Tuning a nanobody against V-type ATP synthase subunit F

The target is V-type ATP synthase subunit F from Bacillota: MKALVLSDNMDTLTGMRLAGIDGKIIHERSELISELNEIYQKKDIGLVIITESLAEKAKDEISLLKLKKGPPIIIEVPDRQGSRRPPDFLTRYIKESVGIKI

The starting binder is a 124-residue nanobody: QVQLVESGGSLVQPGGSLRLSCAASGRTSDDYTMGWFRQAPGKEREFVAAISWDGSSANYADSAKGRFTLSRDNTKNTVYLQMNSLKPDDTAVYYCAAVYAVLPPDSPDEYDYWGQGTQVTVSS

Computed backbone of the complex, before any changes:
């Protein structure tokens, strides 16, 4: 299963890349809509991981996409916060919350 | 391939209403978004409104909000644009557009299929 991280935060993307998960930096709603449409058109991504602050820009659209069957699975994850979070926090969060090993 | 045919463009007085239709034929899919763009003389083509296949997601330009309403009849592969409270600034050629996308884009560069356009003229 191929995964992609979408976030407006470069630190999040860097941390996920260290865990072997590719990502794209996205700051604007129109960029997010375009990327989601490309993902659904190409159908080569099985898991889309979106940080909550970015997901808020297209909340209704993401909710609609989550109702659709088949790949990709879309999950929203917390933004990385605080000095106490280990470098692998997001990968552990995804494994524990969704049961998907990445 | 998808073919788009617009209809309903006319001359109308300010404050009036029009309903534009766009019928799609050819190969379609469940993820097909349809929408409307317009181009006034000397201006670039601008987004008006678009709606997803199942009608669950719609995107309206600020100039259209509150005055224009999209609807879709999938049994006829037709999208309708109800335009109310028309102003002279709404005068343009209106183009129907379509793309295989689950969420309605607002840029003409995102749309693959286009109709030939229908003229709307708002004049007293």
């Amino acid at each position: 299963m191929k995964a992609l991280v979408l976030s407006d935060n470069m630190d999040t993307l860097t941390g996920m890349r260290l865990a072997g998960i590719d990502g794209k930096i996205i700051h604007e709603r129109s960029e997010l809509i375009s990327e989601l449409n490309e993902i659904y058109q190409k159908k080569d991504i099985g898991l889309v991981i979106i940080t909550e602050s970015l997901a808020e820009k297209a909340k209704d659209e993401i909710s609609l996409l989550k109702l659709k069957k088949g790949p990709p699975i879309i999950i929203e994850v917390p933004d990385r916060q605080g000095s106490r979070r280990p470098p692998d926090f997001l990968t552990r969060y995804i494994k524990e919350s969704v049961g998907i090993k990445i | 391939q998808v073919q788009l045919v617009e209809s309903g463009g006319s001359l109308v007085q300010p404050g009036g209403s029009l309903r534009l239709s766009c019928a799609a034929s050819g190969r379609t899919s469940d993820d097909y978004t349809m929408g409307w763009f317009r181009q006034a003389p000397g201006k670039e083509r601008e987004f008006v409104a678009a709606i997803s296949w199942d009608g669950s997601s719609a995107n309206y330009a600020d100039s259209a909000k509150g005055r224009f309403t999209l609807s879709r009849d999938n049994t006829k592969n037709t999208v309708y644009l109800q335009m109310n409270s028309l102003k002279p600034d709404d005068t343009a050629v209106y183009y129907c557009a379509a793309v295989y996308a689950v969420l309605p884009p607002d840029s003409p560069d995102e749309y693959d299929y286009w109709g030939q356009g229908t003229q709307v003229t708002v004049s007293s």

The site is mostly helical, with one stretch of the target running from Ile33 to Gln41 and another from Asp60 to Leu65, followed by Lys68 in a loop. The binder initially engages it mainly through CDR3: Ala101 rests on target Asn37, and the backbones of Val102 and Leu103 hydrogen-bond to the same residue. Numbering is sequential along each chain, without an antibody scheme.

All structures and binding effects here come from computation, not measurement. Each step makes replacements in the best binder so far, called the reference, and is compared with it.

1. Were the binder to take on Trp53Gly + Ser57Val + Leu103Phe, the predicted result would be a loss of binding. In the reference, Leu103 lies against target Ile33, Leu36, Glu61 and Leu65, while CDR2's Trp53 and Ser57 make little or no contact. The variant has no reliable pose, so the cause stays open.

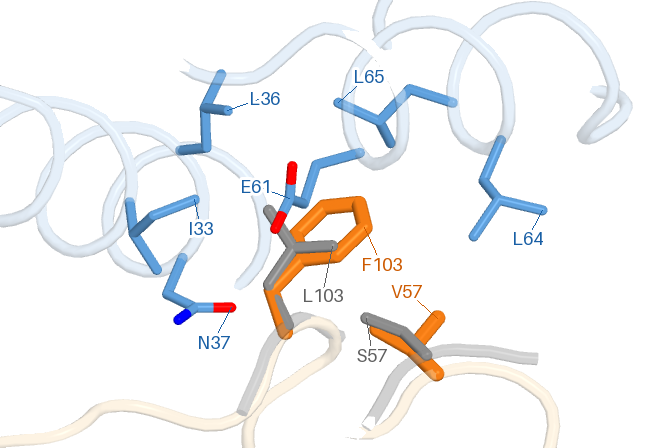
Leu103Phe and Ser57Val near target Leu36, Glu61 and Leu65, with old side chains gray, new ones orange and target residues blue. The close-ups each come from a single predicted structure, whose polar contacts are dashed; some don't hold up in repeat predictions, and the text doesn't count them.

2. The Tyr100Asn + Val102Leu + Leu103Phe variant is predicted to enhance affinity, and becomes the reference. Tyr100 had no lasting contact, whereas Asn100 hydrogen-bonds to target Gln41. Leu102 keeps target Tyr40 and extends to Leu65 and Lys68, while Phe103 trades Ile33 for Asn37 and Leu64. Both backbone bonds to Asn37 survive. Fuller coverage of a greasy surface may help, though the replacements share the credit.

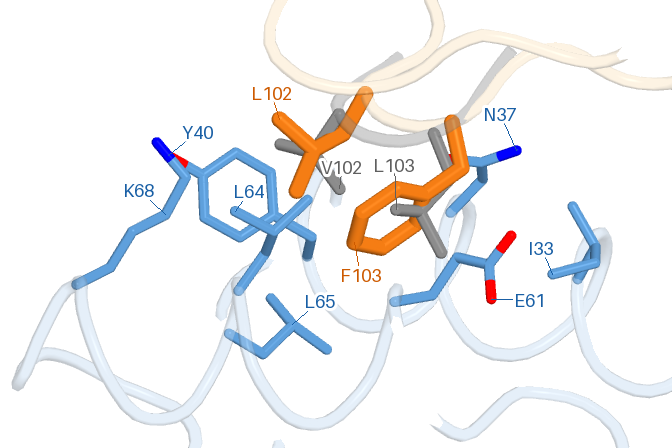
Leu103Phe and Val102Leu among target Asn37, Tyr40, Leu64, Leu65 and Lys68.

3. Of the reference and Ser56Thr + Leu102Phe + Asp106Asn, the better predicted binder is the reference, by far. These replacements alter residues touching target Leu64, the Tyr40 patch and Ser30, respectively, and no dependable pose emerges. A rigid ring may not fit where leucine did, but it is not tested alone.

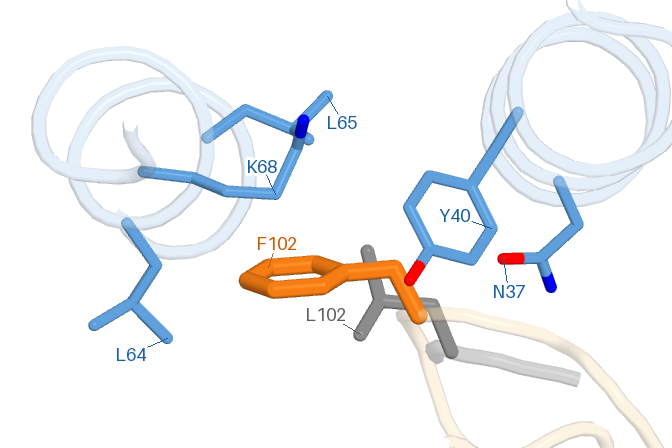
Leu102Phe beside target Tyr40, Leu65 and Lys68.

4. Where Ala101Tyr + Phe103Leu is made, predicted affinity slips. Tyr101 adds target Gln41 to alanine's contact with Asn37. Leu103 regains Ile33 but stops packing against Asn37 and Leu64, and binder Asp106 loses its hydrogen bond to target Ser30. Those losses may outweigh the tyrosine's extra reach.

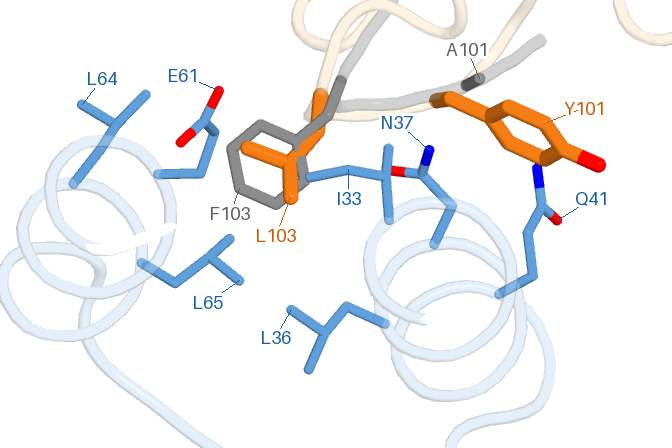
Phe103Leu and Ala101Tyr with target Ile33, Asn37, Gln41 and Leu64.

5. Adopting Thr33Val + Leu102Val + Phe103Leu would weaken binding in the model. Binder position 33 stays off the interface, Val102 keeps leucine's partners, and Leu103 again shifts toward target Ile33. Binder Asp31 and Trp53 pick up target Lys68, while the bond to Ser30 goes. Smaller CDR3 side chains may simply fill the site less well.

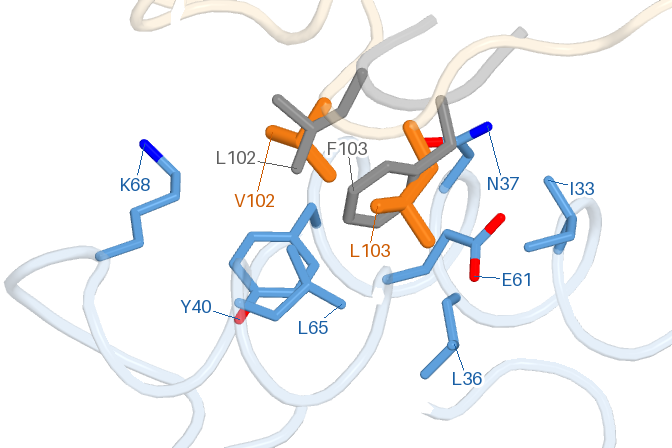
Phe103Leu and Leu102Val against target Ile33, Tyr40, Leu65 and Lys68.

6. Phe103Asp is predicted to reduce affinity sharply, and the variant cannot be placed with confidence. The phenylalanine sat among target Leu36, Leu64 and Leu65, next to Glu61. Aspartate probably pays twice there, burying a charge among leucines and bringing it near another acid.

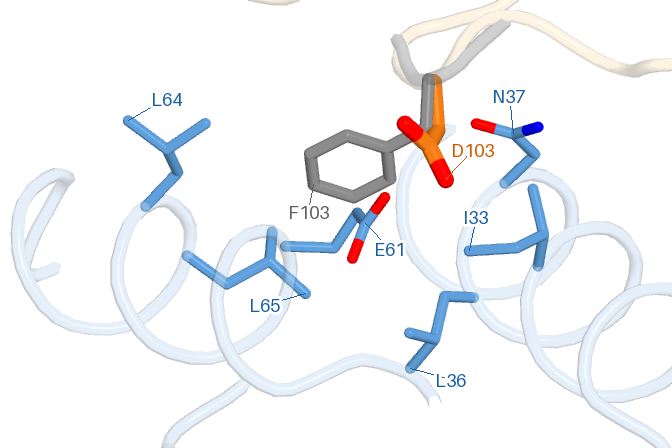
Phe103Asp, overlaid on the earlier pose, among target Leu36, Glu61, Leu64 and Leu65.

7. Between the reference and Ala101Tyr alone, the prediction strongly favors the reference. Alanine fits against target Asn37, while the tyrosine variant finds no convincing pose. Bulk alone is an incomplete explanation, since the same ring was accommodated in step 4.

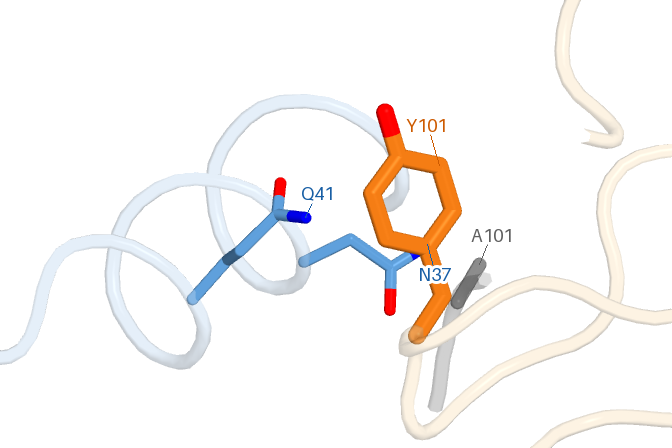
Ala101Tyr next to target Asn37 and Gln41.

8. With Ser57Ile + Ala101Tyr, computed affinity falls. Ser57 only grazed target Glu61 and Leu64, whereas Ile57 packs against both and Asp60. Tyr101 reaches Asn37 and Gln41, and binder Asp106 lets go of Ser30. The added packing does not explain the decline.

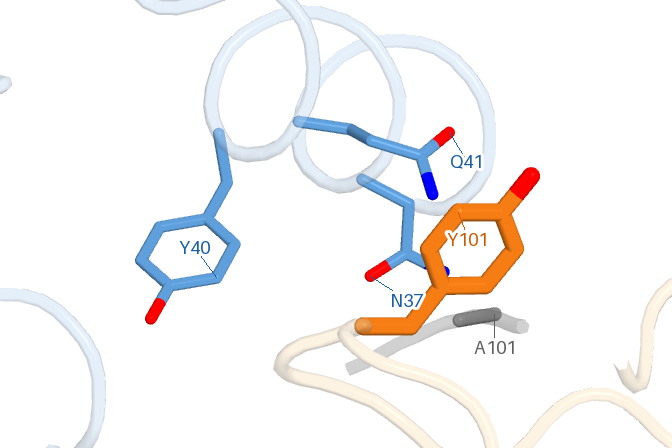
Ala101Tyr alongside target Asn37, Tyr40 and Gln41.

9. Were the binder given Asp31Thr + Ser57Thr + Phe103Thr, a large loss of binding would be expected. No trustworthy pose results. Asp31 and Ser57 make little or no contact in this reference, so suspicion falls on position 103, where a small polar threonine would leave the target's leucines poorly covered.

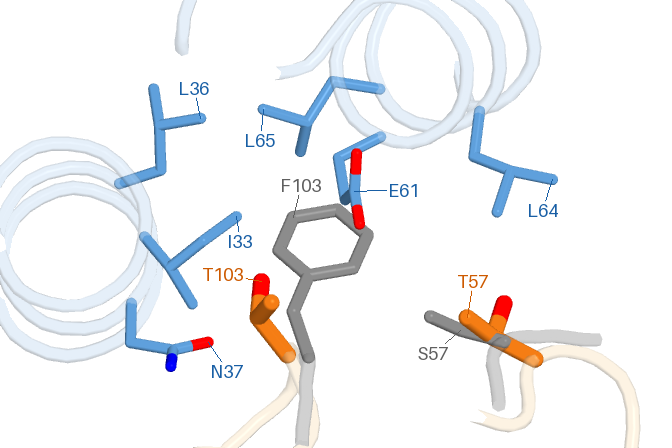
Phe103Thr and Ser57Thr, overlaid on the earlier pose, near target Leu36, Glu61 and Leu65.

10. Pro105Thr is an affinity-reducing replacement in the model. Proline brushed target Asn37, and threonine makes no steady contact. Farther away, CDR1's Asp31 gains packing and a hydrogen bond with target Tyr40, plus a salt bridge to Lys68, while the bond to Ser30 disappears. Removing proline's constraint may let the binder settle differently, here without net benefit.

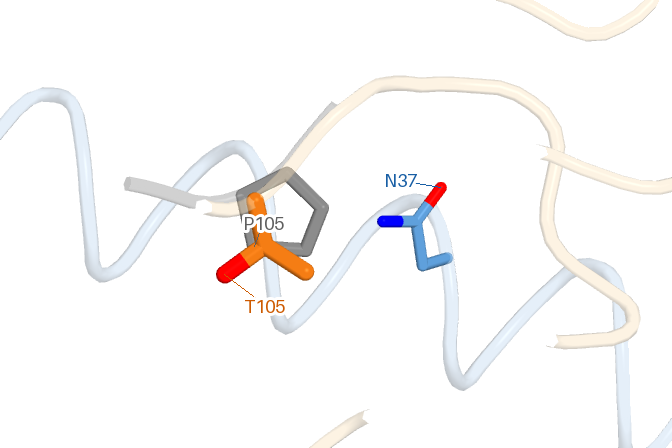
Pro105Thr near target Asn37.

11. Of the reference and Ser57Ile + Pro105Thr, the better predicted binder is the variant, which becomes the new reference. Thr105 only skims target Ile33 and Asn37. Binder Asp31 again engages Tyr40 and Lys68, while Leu102 loses Leu65 and Asp106 loses Ser30. The sole sequence difference from step 10 is Ile57, which probably helps by laying its hydrocarbon against target Leu64 and the carbon portions of Asp60 and Glu61.

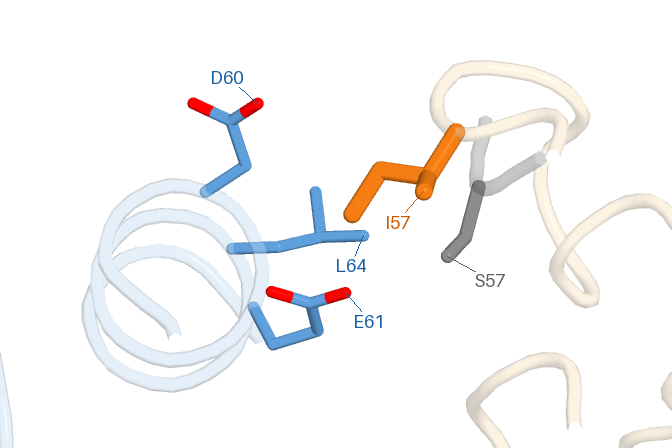
Ser57Ile against target Asp60, Glu61 and Leu64.

12. Where Phe103Trp + Glu110Leu is made, predicted affinity drops steeply and the pose becomes uncertain. Tryptophan may be too large for the space by target Leu36 and Leu65, and leucine cannot make Glu110's side-chain hydrogen bond to target Ser34. Either could be responsible.

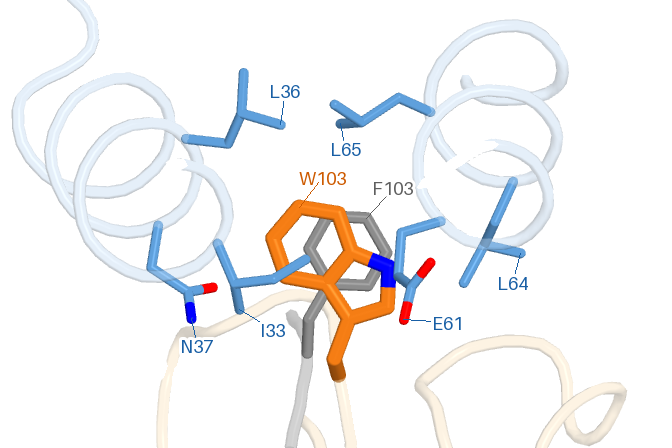
Phe103Trp among target Leu36, Glu61, Leu64 and Leu65.

13. Taking on Ala101Asn + Leu102Val + Phe103Leu would cost binding, the model predicts. Asn101 leaves target Asn37 to hydrogen-bond with Lys68. Val102 touches only Asn37, losing its backbone bond along with Tyr40 and Lys68. Leu103 swaps Leu36 and Leu64 for Ile33, and binder Asp31 releases Tyr40. The new polar contact seems poor compensation.

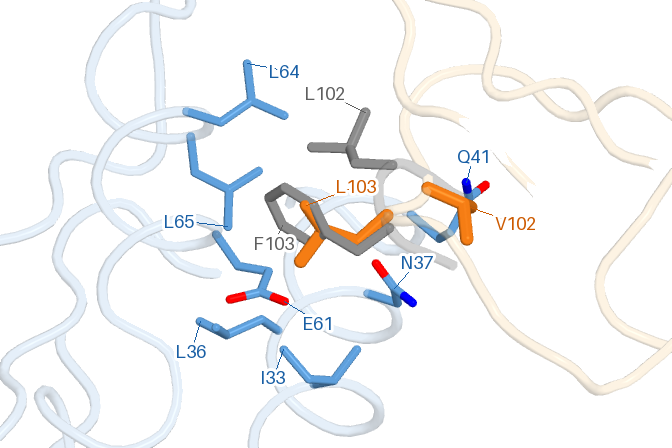
Phe103Leu and Leu102Val with target Ile33, Asn37, Glu61 and Leu65.

14. Asp54Gly is computed to lower affinity greatly. This CDR2 aspartate only just reached target Leu64, and glycine makes no stable contact. Binder Glu110 loses target Ser34, while Leu102 recovers Leu65. Such modest shifts hardly explain the result; glycine may loosen the loop carrying Trp53 and Ile57.

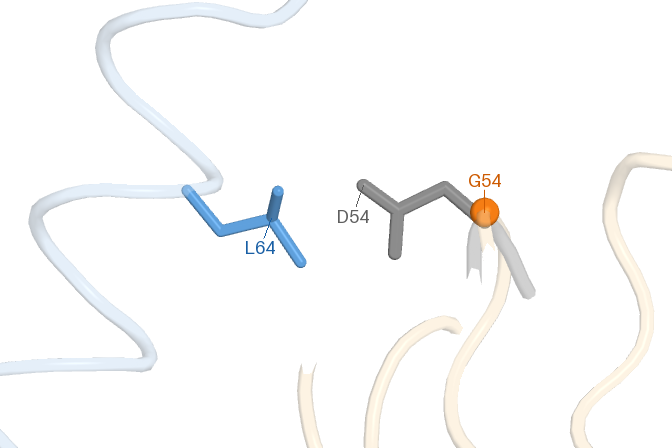
Asp54Gly near target Leu64.

15. Set against Leu102Val, the reference is much the better predicted binder. Leucine spans target Tyr40 and Lys68, and the valine variant lacks a credible pose. Valine did reach those residues in step 5, so its shorter, branched shape may make the fit less dependable without ruling it out.

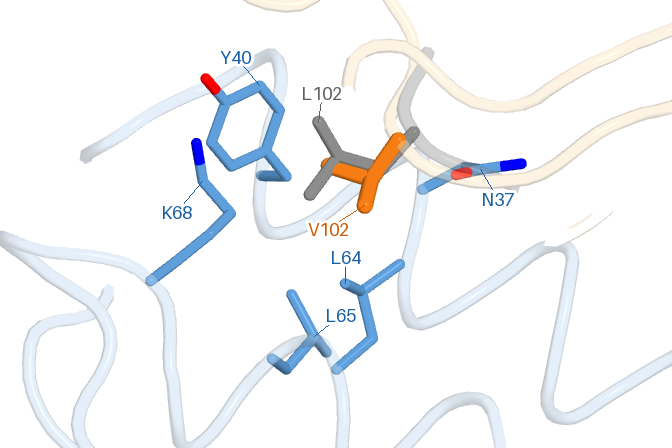
Leu102Val facing target Asn37, Tyr40 and Lys68.

16. With Trp53Leu + Ser56Asn + Phe103Asn, modelled affinity plunges, leaving no reliable pose. Trp53 lies against target Leu64 and Lys68 in this reference, and Ser56 grazes Leu64. Removing both aromatic rings and putting a polar amide among the target's leucines plausibly undermines the packing, though the effects cannot be separated.

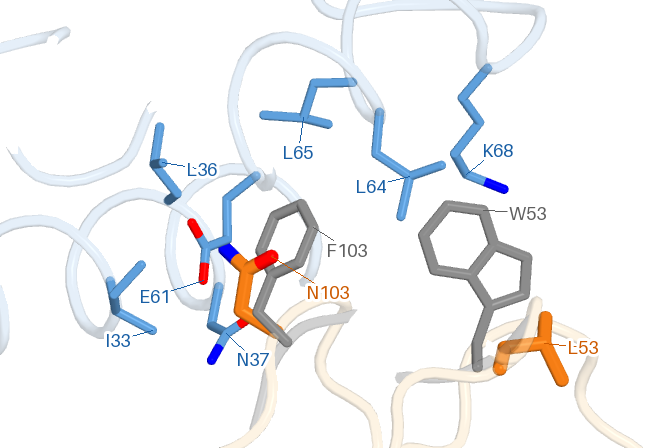
Phe103Asn and Trp53Leu, overlaid on the earlier pose, near target Leu36, Leu64, Leu65 and Lys68.

17. Were the current reference to take on Ala101Tyr, the predicted result would be improved binding, so this replacement is carried forward. Tyrosine covers target Gln41 as well as Asn37, although binder Asn100 loses its backbone bond to Gln41 and Glu110 its bond to Ser34. This variant differs from that of step 8 only by Thr105, suggesting that the ring pays off once the proline is gone.

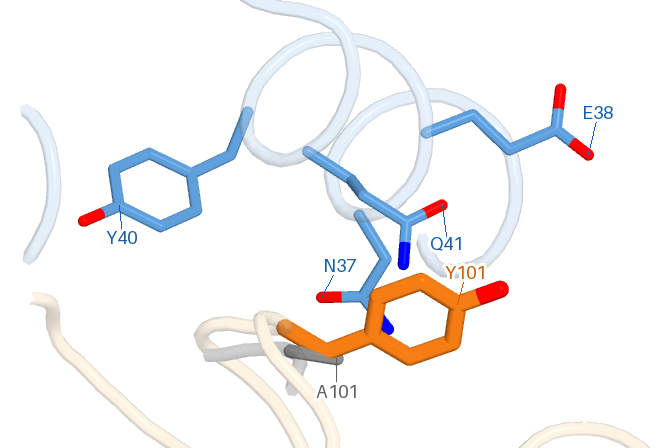
Ala101Tyr along target Asn37, Glu38, Tyr40 and Gln41.

18. The Met34Ile + Phe103Leu variant is predicted to reduce affinity severely. Binder position 34 has no steady target contact with either side chain. Leu103 keeps its backbone bond but moves its packing from target Asn37 to Ile33, and binder Asp31 stops packing against Tyr40. Position 34 usually faces a nanobody's core, so an indirect effect on CDR1 is possible.

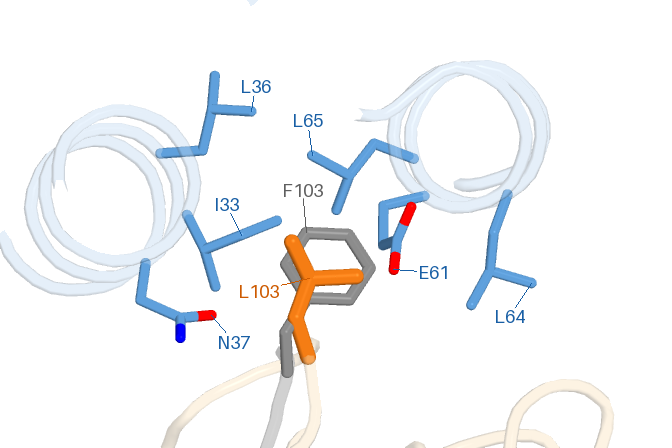
Phe103Leu among target Ile33, Asn37, Glu61 and Leu65.

19. Of the reference and Phe103Leu alone, the better predicted binder is the reference. Leucine again exchanges packing on target Asn37 for Ile33, and binder Asp31 loses both its packing and its hydrogen bond with Tyr40. The ring appears to seat the binder better. The milder decline than in step 18 suggests that Met34Ile carried its own cost.

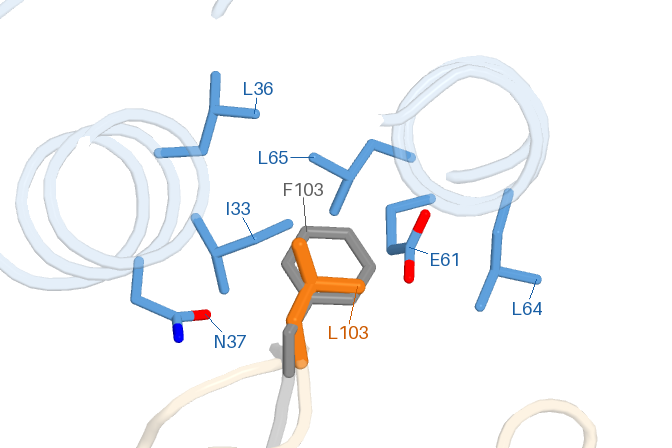
Phe103Leu beside target Ile33, Leu36, Asn37 and Leu65.

The best design overall comes from step 17: QVQLVESGGSLVQPGGSLRLSCAASGRTSDDYTMGWFRQAPGKEREFVAAISWDGSIANYADSAKGRFTLSRDNTKNTVYLQMNSLKPDDTAVYYCAAVNYLFPTDSPDEYDYWGQGTQVTVSS

It carries Ser57Ile + Tyr100Asn + Ala101Tyr + Val102Leu + Leu103Phe + Pro105Thr. It is predicted to bind far better than the start, with moderate confidence in the modelled interface.

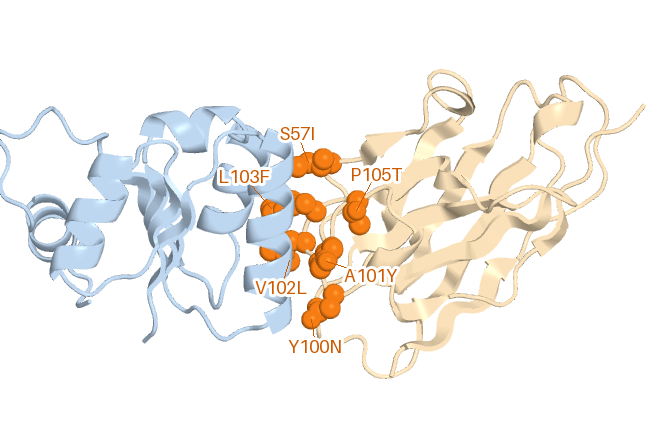
The final complex, with the target pale blue, the binder pale orange and side chains that differ from the start as orange spheres.

For this target, the predictions favor a CDR3 that hydrogen-bonds to Asn37 through the backbones of positions 102 and 103, with hydrophobic side chains of the right size. That means leucine at 102, against target Tyr40, Leu65 and Lys68, and phenylalanine at 103, against Asn37, Glu61 and Leu65. Around that core, binder Ile57 covers target Asp60, Glu61 and Leu64, Trp53 lies on Leu64 and Lys68, and the acidic Asp31 engages Tyr40 and Lys68. Tyrosine at 101 adds packing on Gln41, but is favored only in the design that already holds Ile57 and Thr105.

The predictions argue against aspartate or leucine at 103, valine at 102 and glycine at 54. Polar residues or tryptophan at 103, phenylalanine at 102 and isoleucine at 34 also look unfavorable, though they appear only in combinations. Extra contacts alone do not guarantee better predicted binding, so each replacement needs judging alongside its neighbors.